Student: The target is ABC-three component system middle component 5, from Pseudomonas.

Target sequence: MLLYNKAFDPIHTVLRLVTICQNSSINPVEVERLQIFNFLLAFPAHIADMPLPREMLQAKNKFKKYRSPYNNFEPYTLFNRINPTFFSALQIAENIGFMKTLQNGEIELHKELIPAELDAIINAESSSIPKEALAFEMEYLSNMPILGKAGLKAASKLMDFKHDHPKANNQS

Starting minibinder sequence: MSDIEKILKEARKELEKMKNSNDEALKAFYVLLKALYERAKKEGKDESILKSIEEIIEQAKEYIEEAEEEEDDDDD

Modelled complex:
């Protein structure tokens, strides 16, 4: 058995959080944004399926090459399977100190507390971090608001919207 | 059991899964454990917690060295 899948590995998830923290222009950051960014680094093919503005279409379509058997699952279901690992990794990040949950639920980033040796690992040629997906997140998705019809949660197709209650279940 | 003790228990289980299968994760884990140790020491955590972290660090280091020795033997 045995398949060791990096998407569900808490240590690789910490590496994805380190990468996001080092490259984020947003601080503090919404926890949902971290969850979405982590998922897209673990499953970059999902970027190609996100409903995004026209100017992003050429860039997002490059991620079709990352398709795998995991893309046969509904994205919402797959995201929920990864969530326990995400929160385990967040707890590790908090215990080391480079992430801190604030009273309002957002995550304060302290990239100066990331051990320098982790930078070497994530920047190595052999790194598991998909650099194209990271670049896409930082160039295109970091500027999106988290909430709203045009927001990142809506575009991700990974989360329910509380305020955007699925009225469509009865009205579509 | 404190939050850090729960993390350490899970860390031992994860270390054994990584032993033979993922060099990147094992090296990253070693670095994270050292950072965890320094944070716990700065916060004045109990000596039993510090000792538990040290034991996991030494085990991770041993696994890394074993992987490097196999690489060197292949070169010979």
């Amino acid at each position: 058995m045995l398949l060791y899948n990096k998407a569900f590995d808490p240590i690789h998830t910490v590496l994805r959080l380190v990468t996001i923290c080092q490259n984020s222009s947003i601080n503090p950051v919404e926890v949902e944004r971290l969850q979405i960014f982590n998922f897209l680094l673990a499953f970059p093919a999902h970027i190609a399926d996100m409903p995004l503005p026209r100017e992003m279409l050429q860039a997002k379509n490059k991620f079709k090459k990352y398709r795998s058997p995991y893309n046969n699952f509904e994205p919402y279901t797959l995201f929920n399977r990864i969530n326990p690992t995400f929160f385990s990794a967040l707890q590790i990040a908090e215990n080391i100190g480079f992430m801190k949950t604030l009273q309002n639920g957002e995550i304060e980033l302290h990239k100066e507390l990331i051990p320098a040796e982790l930078d070497a690992i994530i920047n190595a040629e052999s790194s598991s971090i998909p650099k194209e997906a990271l670049a896409f997140e930082m160039e295109y998705l970091s500027n999106m608001p988290i909430l709203g019809k045009a927001g990142l949660k809506a575009a991700s197709k990974l989360m329910d919207f509380k305020h955007d209650h699925p009225k469509a279940n009865n009205q579509s | 059991m404190s939050d850090i003790e729960k993390i350490l228990k899970e860390a031992r289980k994860e270390l054994e899964k990584m032993k033979n299968s993922n060099d990147e994760a094992l090296k990253a884990f070693y670095v994270l454990l050292k950072a965890l140790y320094e944070r716990a020491k700065k916060e004045g955590k109990d000596e039993s917690i510090l000792k538990s972290i040290e034991e996991i660090i030494e085990q991770a280091k041993e696994y890394i060295e074993e992987a490097e020795e196999e690489e060197d033997d292949d070169d010979d």

Tutor: The structures and binding effects here are all model predictions, so experiments might show something different.

Student: The first step is A28→L, in the binder's second helix. What happens?

Tutor: It is predicted to bind worse. Alanine rests against target L15, and leucine reaches target I11 as well, but binder E24 and A25 lose packing contacts nearby. Leucine may fit at its neighbors' expense. The starting design stays.

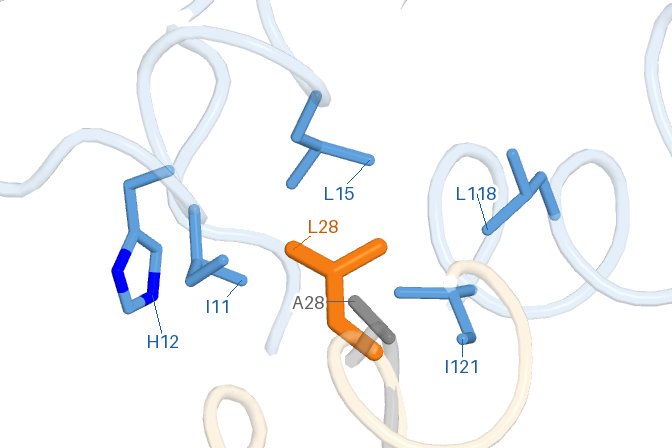
Binder A28→L near target I11, H12 and L15, with the old side chain gray, the new one orange and target residues blue. Here and below, any dashes link polar atoms that lie close in one sampled model; the text counts only contacts that most of the models share.

Student: What about A28→L together with S21→I in a loop, and L36→F and R39→E in helix 2?

Tutor: That is a large predicted loss. Binder R39 had hydrogen-bonded to the backbone of target I96, which glutamate is poorly equipped to do. But the variant has no reliable placement on the target, so its contacts cannot tell us which mutations matter.

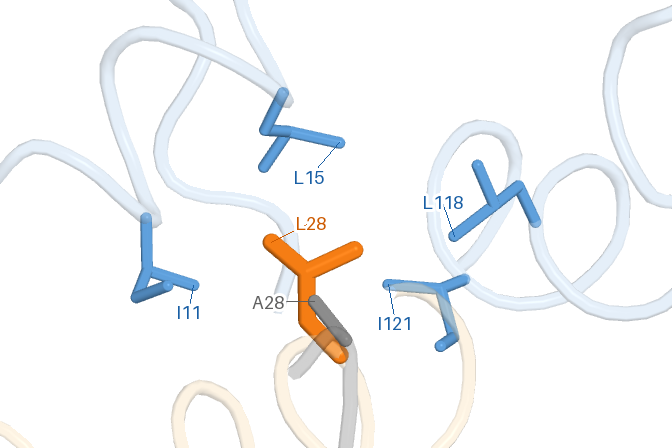
Binder A28→L with target I11, L15, L118 and I121.

Student: And I7→S in helix 1 with A25→F in helix 2?

Tutor: Computed binding goes down sharply. Binder I7 lay against target Q91 and N95, and binder A25 against target I11. Serine offers less surface and phenylalanine needs much more room, though either explanation is a guess without a dependable model of the new complex.

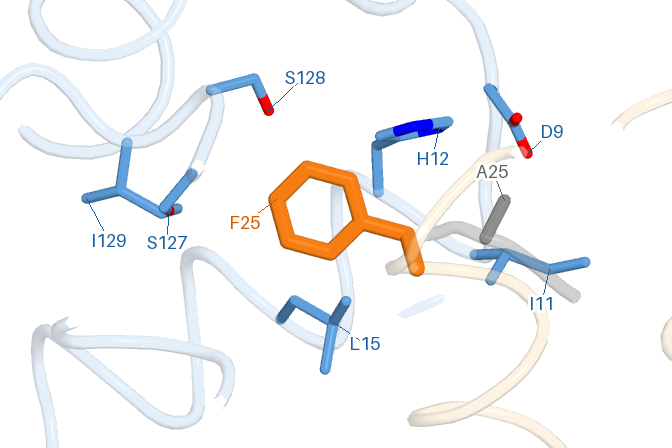
Binder A25→F with target residues including D9, I11, H12 and S128.

Student: How does A28→I do?

Tutor: It is predicted to bind better, and becomes the best design so far. Where alanine met only target L15, isoleucine also meets I11, H12 and I121, although binder E24 and A25 again give up some packing. Leucine is the same size and did worse, so shape probably matters: branching close to the backbone may suit this largely hydrophobic patch.

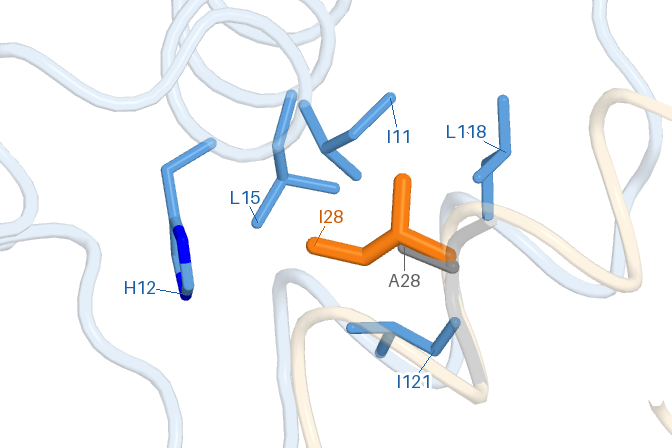
Binder A28→I among target I11, H12, L15 and I121.

Student: With I28 in place, what do V31→H and L36→W do in helix 2?

Tutor: They are predicted to destabilize the complex greatly. Binder V31 nestled against target P115, E117 and L118, while histidine keeps only E117, and the salt bridge from binder K34 to that glutamate disappears. The tryptophan leans on target N95. Losing valine's nonpolar fit is a plausible cause, but the two mutations are not separated.

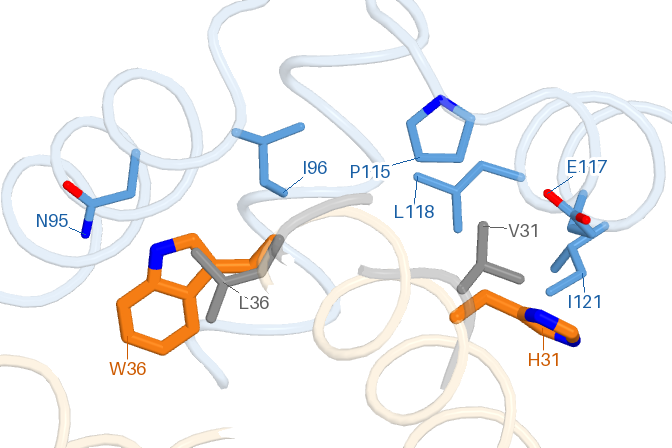
Binder V31→H and L36→W with target N95, I96, P115, E117 and L118.

Student: Suppose the only mutation is A35→L, on the same helix.

Tutor: That makes a much poorer predicted binder. Alanine just grazed target I96, F98 and P115. Leucine presses against I96 and P115, but binder I28, V31 and R39 each lose a packing partner. I infer that extra bulk here props the helix away from the target.

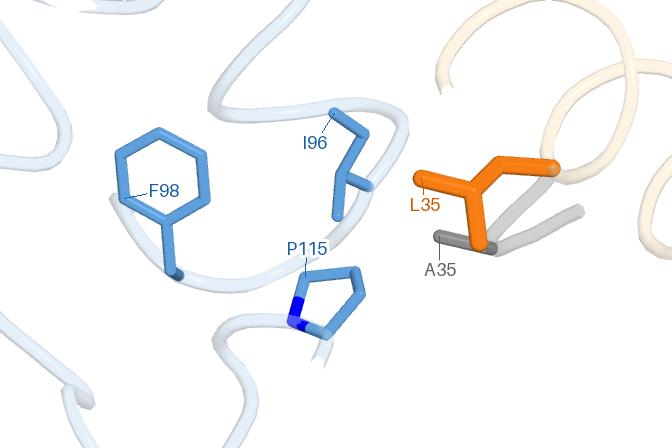
Binder A35→L beside target I96, F98 and P115.

Student: What comes of N22→E in the loop, plus E24→L, V31→Y and R39→W in helix 2?

Tutor: A large predicted loss. Binder E24 had a salt bridge to target K6 and hydrogen bonds to target H12 and S128, none of which a leucine side chain can make. The compact binder V31 and backbone-binding R39 are replaced too. No trustworthy arrangement emerges for this variant, so the blame cannot be divided.

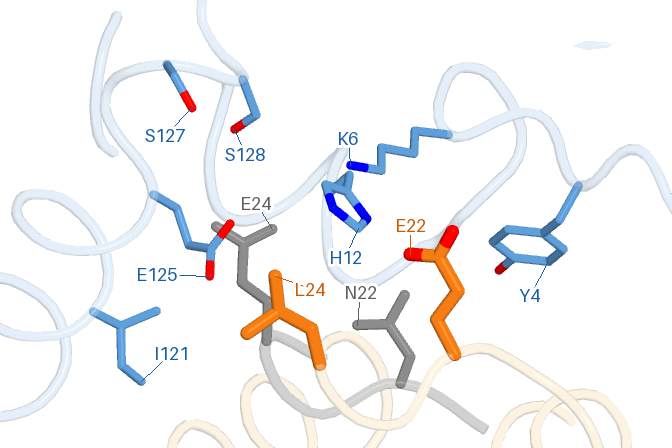
Binder E24→L and N22→E near target Y4, K6, H12 and S128.

Student: How about L32→F, in the middle of helix 2?

Tutor: It is predicted to bind far worse. Leucine sat among target V14, I96 and F98. The new contacts are too uncertain to read, but a rigid aromatic ring may simply not fit this hydrophobic space. The best design so far still carries only A28→I.

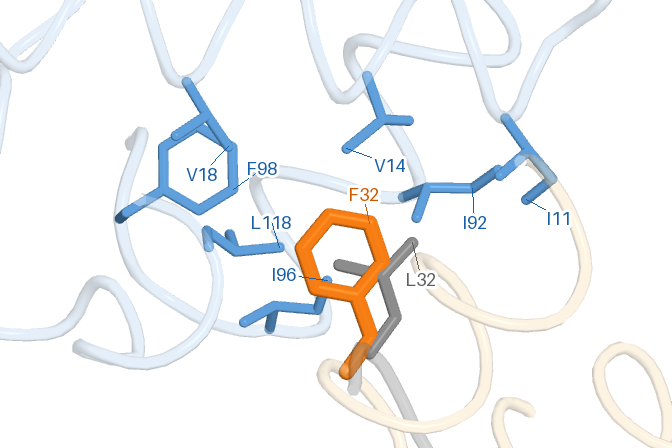
Binder L32→F with target residues including V14, I96 and F98.

Student: The next step combines D3→S, I4→L and E10→M in helix 1 with N22→E in the loop. What is the result?

Tutor: Computed binding goes up, and all four are carried forward. The three old helix residues had no lasting contact with the target. Now serine hydrogen-bonds to target N95, leucine brushes that same residue, and methionine lays its nonpolar chain against target P10 and I92. In the loop, a glancing asparagine becomes a glutamate that forms a salt bridge with target K6. The interface appears to broaden, though no single mutation can take the credit.

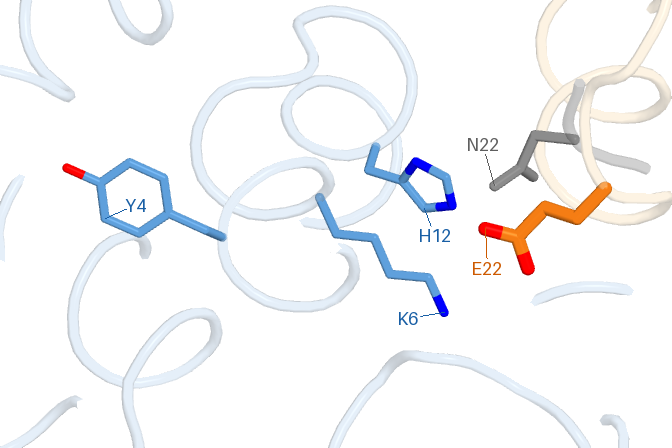
Binder N22→E near target Y4, K6 and H12.

Student: From there, what about I7→V in helix 1 and K27→Q in helix 2?

Tutor: The pair is predicted to stabilize the complex, making this the best design so far. Valine keeps isoleucine's contacts with target Q91, I92 and N95, and glutamine, like lysine, only skims target I121. Binder E14 gains contact with target I11, while binder L36 loses target I96. These small shifts don't clearly explain the gain.

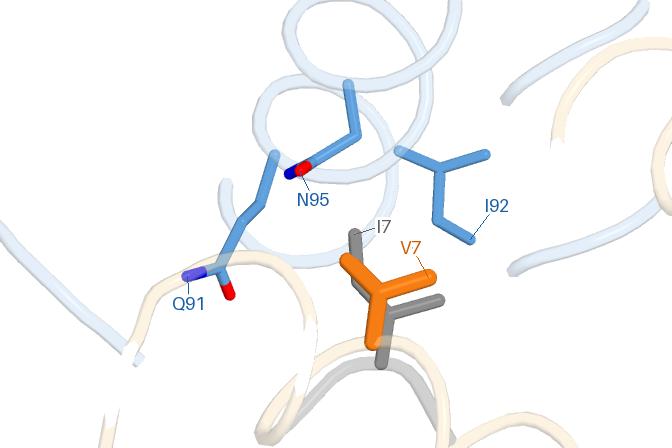
Binder I7→V beside target Q91, I92 and N95.

Student: And S3→A with L4→N, near the start of helix 1?

Tutor: Computed binding goes down a long way. Serine was hydrogen-bonding to target Q91 and N95, and alanine has no hydroxyl to do so. Asparagine loses leucine's faint contact with target N95, and binder V7 parts from target Q91 and I92. Together the mutations seem to loosen this end of the helix.

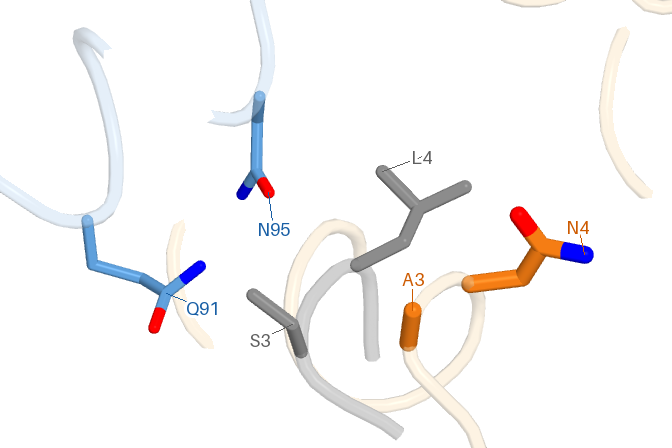
Binder S3→A and L4→N with target Q91 and N95.

Student: What happens with L4→H and E14→F in helix 1, plus E24→T and I28→L in helix 2?

Tutor: The result is a far poorer predicted binder. Histidine gains a hydrogen bond to target N95, and phenylalanine removes a negative charge beside target D9 while contacting it and I11. However, threonine loses glutamate's hydrogen bonds to target H12 and S128, and leucine lacks isoleucine's contact with target L15. The helix 2 losses may outweigh any benefit, though helix 1 also gives up some contacts.

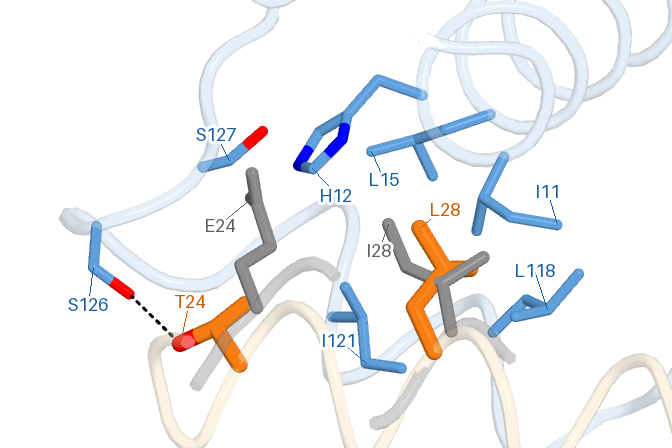
Binder E24→T and I28→L with target I11, H12, L15 and I121.

Student: What do E65→K and E71→D do, over in helix 3?

Tutor: Computed binding is about the same. Neither position engages the target before or after, which probably explains why even a charge reversal matters so little. They are not kept.

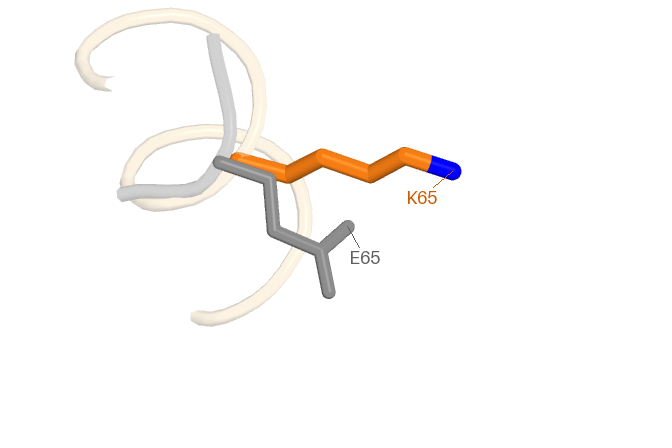
Binder E65→K, with no target residue close enough to be drawn.

Student: And K6→R with A11→L, in helix 1?

Tutor: Predicted binding is essentially unchanged. Arginine drops lysine's slight contact with target Q91, while leucine only just reaches target I11 and I92. Binder S3 also loses its hydrogen bond to target Q91, suggesting that this particular bond is dispensable. The best design so far stays as it is.

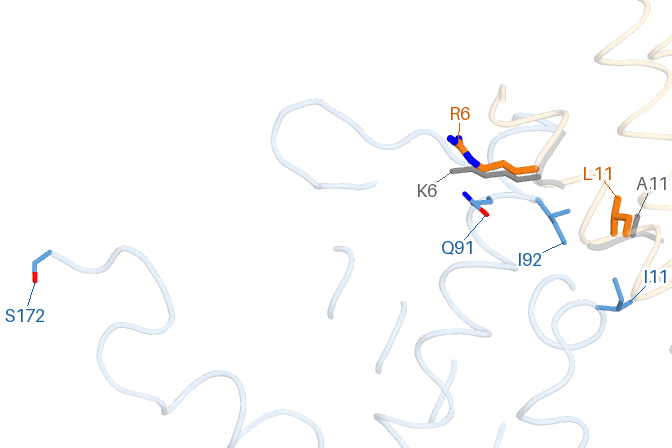
Binder K6→R and A11→L with target residues including I11, Q91 and I92.

Student: How does E62→I in helix 3 fare?

Tutor: There is no clear predicted gain or loss. Like the glutamate, the isoleucine sits away from the target, so its hydrophobic surface has no partner there. It is left out.

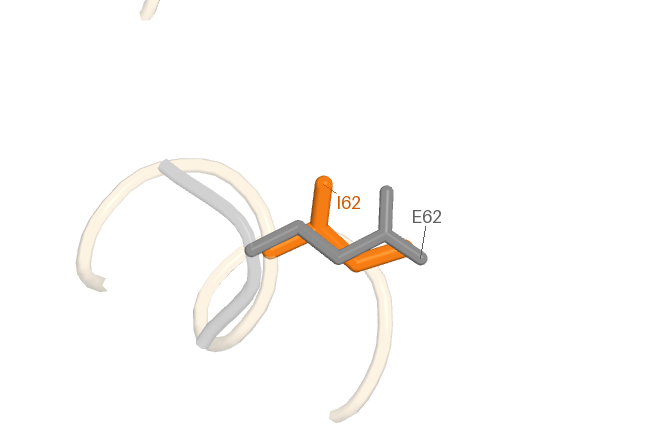
Binder E62→I, with no target residue near enough to show.

Student: What about V7→L and M18→Y, both in helix 1?

Tutor: They are predicted to destabilize the complex severely. Leucine keeps target I92 and N95 but loses Q91. Methionine had only brushed target I11, whereas tyrosine lies against it and hydrogen-bonds to target D9; meanwhile binder E14 loses its contact with target I11. Crowding is possible, but the contacts don't account for so large a drop.

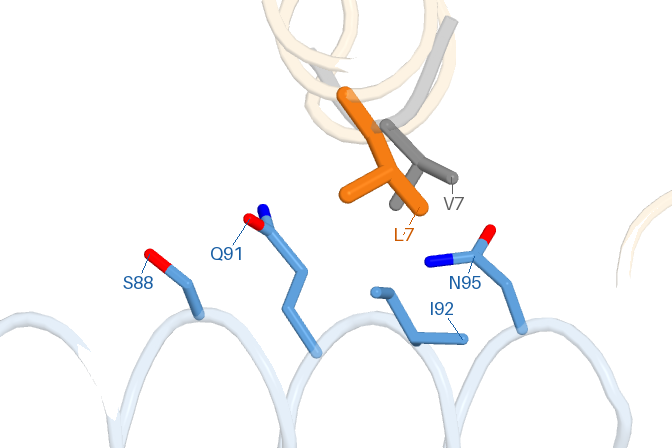
Binder V7→L near target S88, Q91, I92 and N95.

Student: And M18→E in helix 1 with E24→M in helix 2?

Tutor: That design is predicted to bind worse. The new glutamate puts a negative charge near target D9. Methionine at binder position 24 still touches target I121 but loses the hydrogen bonds to H12 and S128. Binder E22 also loses its salt bridge to target K6, although binder D23 gains a hydrogen bond to target Y4. Repulsion and lost polar contacts could both contribute.

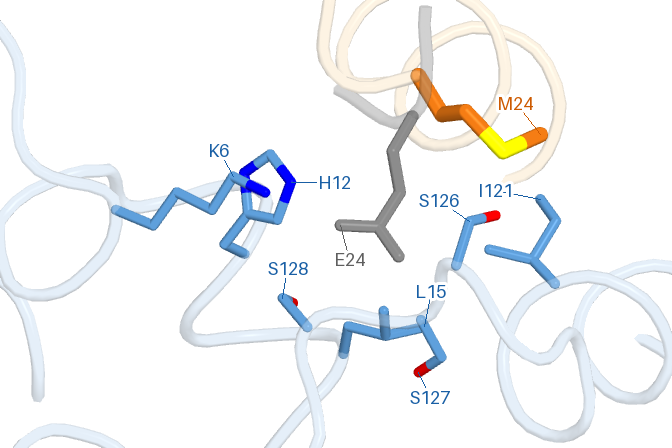
Binder E24→M with target residues including K6, H12, I121 and S128.

Student: Which design is best overall?

Tutor: The one carrying D3→S, I4→L, I7→V, E10→M, N22→E, K27→Q and A28→I. It is predicted to bind far better than the start, and its interface is modelled with confidence.

Its sequence is: MSSLEKVLKMARKELEKMKNSEDEALQIFYVLLKALYERAKKEGKDESILKSIEEIIEQAKEYIEEAEEEEDDDDD

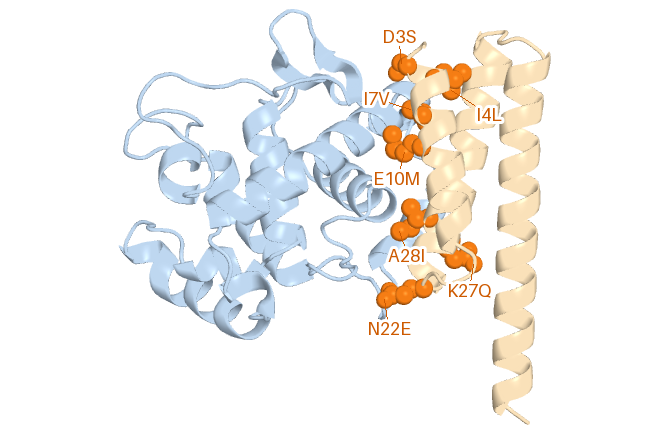
The whole final complex, with the target pale blue, the binder pale orange and side chains that differ from the start as orange spheres.

Student: So what does this target want from a binder?

Tutor: The predictions favor a closely fitted hydrophobic face on helix 2. Binder I28 meets target I11, L15 and I121; binder V31 meets target P115, E117 and L118; and binder L32 and A35 share target I96. The evidence is clearest where single mutations isolate it: isoleucine over alanine or leucine at 28, leucine over phenylalanine at 32, and alanine over leucine at 35.

Around that face, the favored design has polar anchors: binder S3 to target Q91 and N95, binder E22 to target K6, binder E24 to target H12 and S128, and binder R39 to the backbone of target I96. On helix 1, the binder's compact V7 and flexible M10 cover target I92. These preferences are less certain because they come from combined mutations, though every step that replaces binder E24 or R39 is a predicted loss.

The predictions argue against extra bulk at binder positions 32 and 35, against stripping away the polar anchors, and tentatively against adding negative charge near target D9. The helix 3 mutations, away from the interface, leave computed binding about where it was.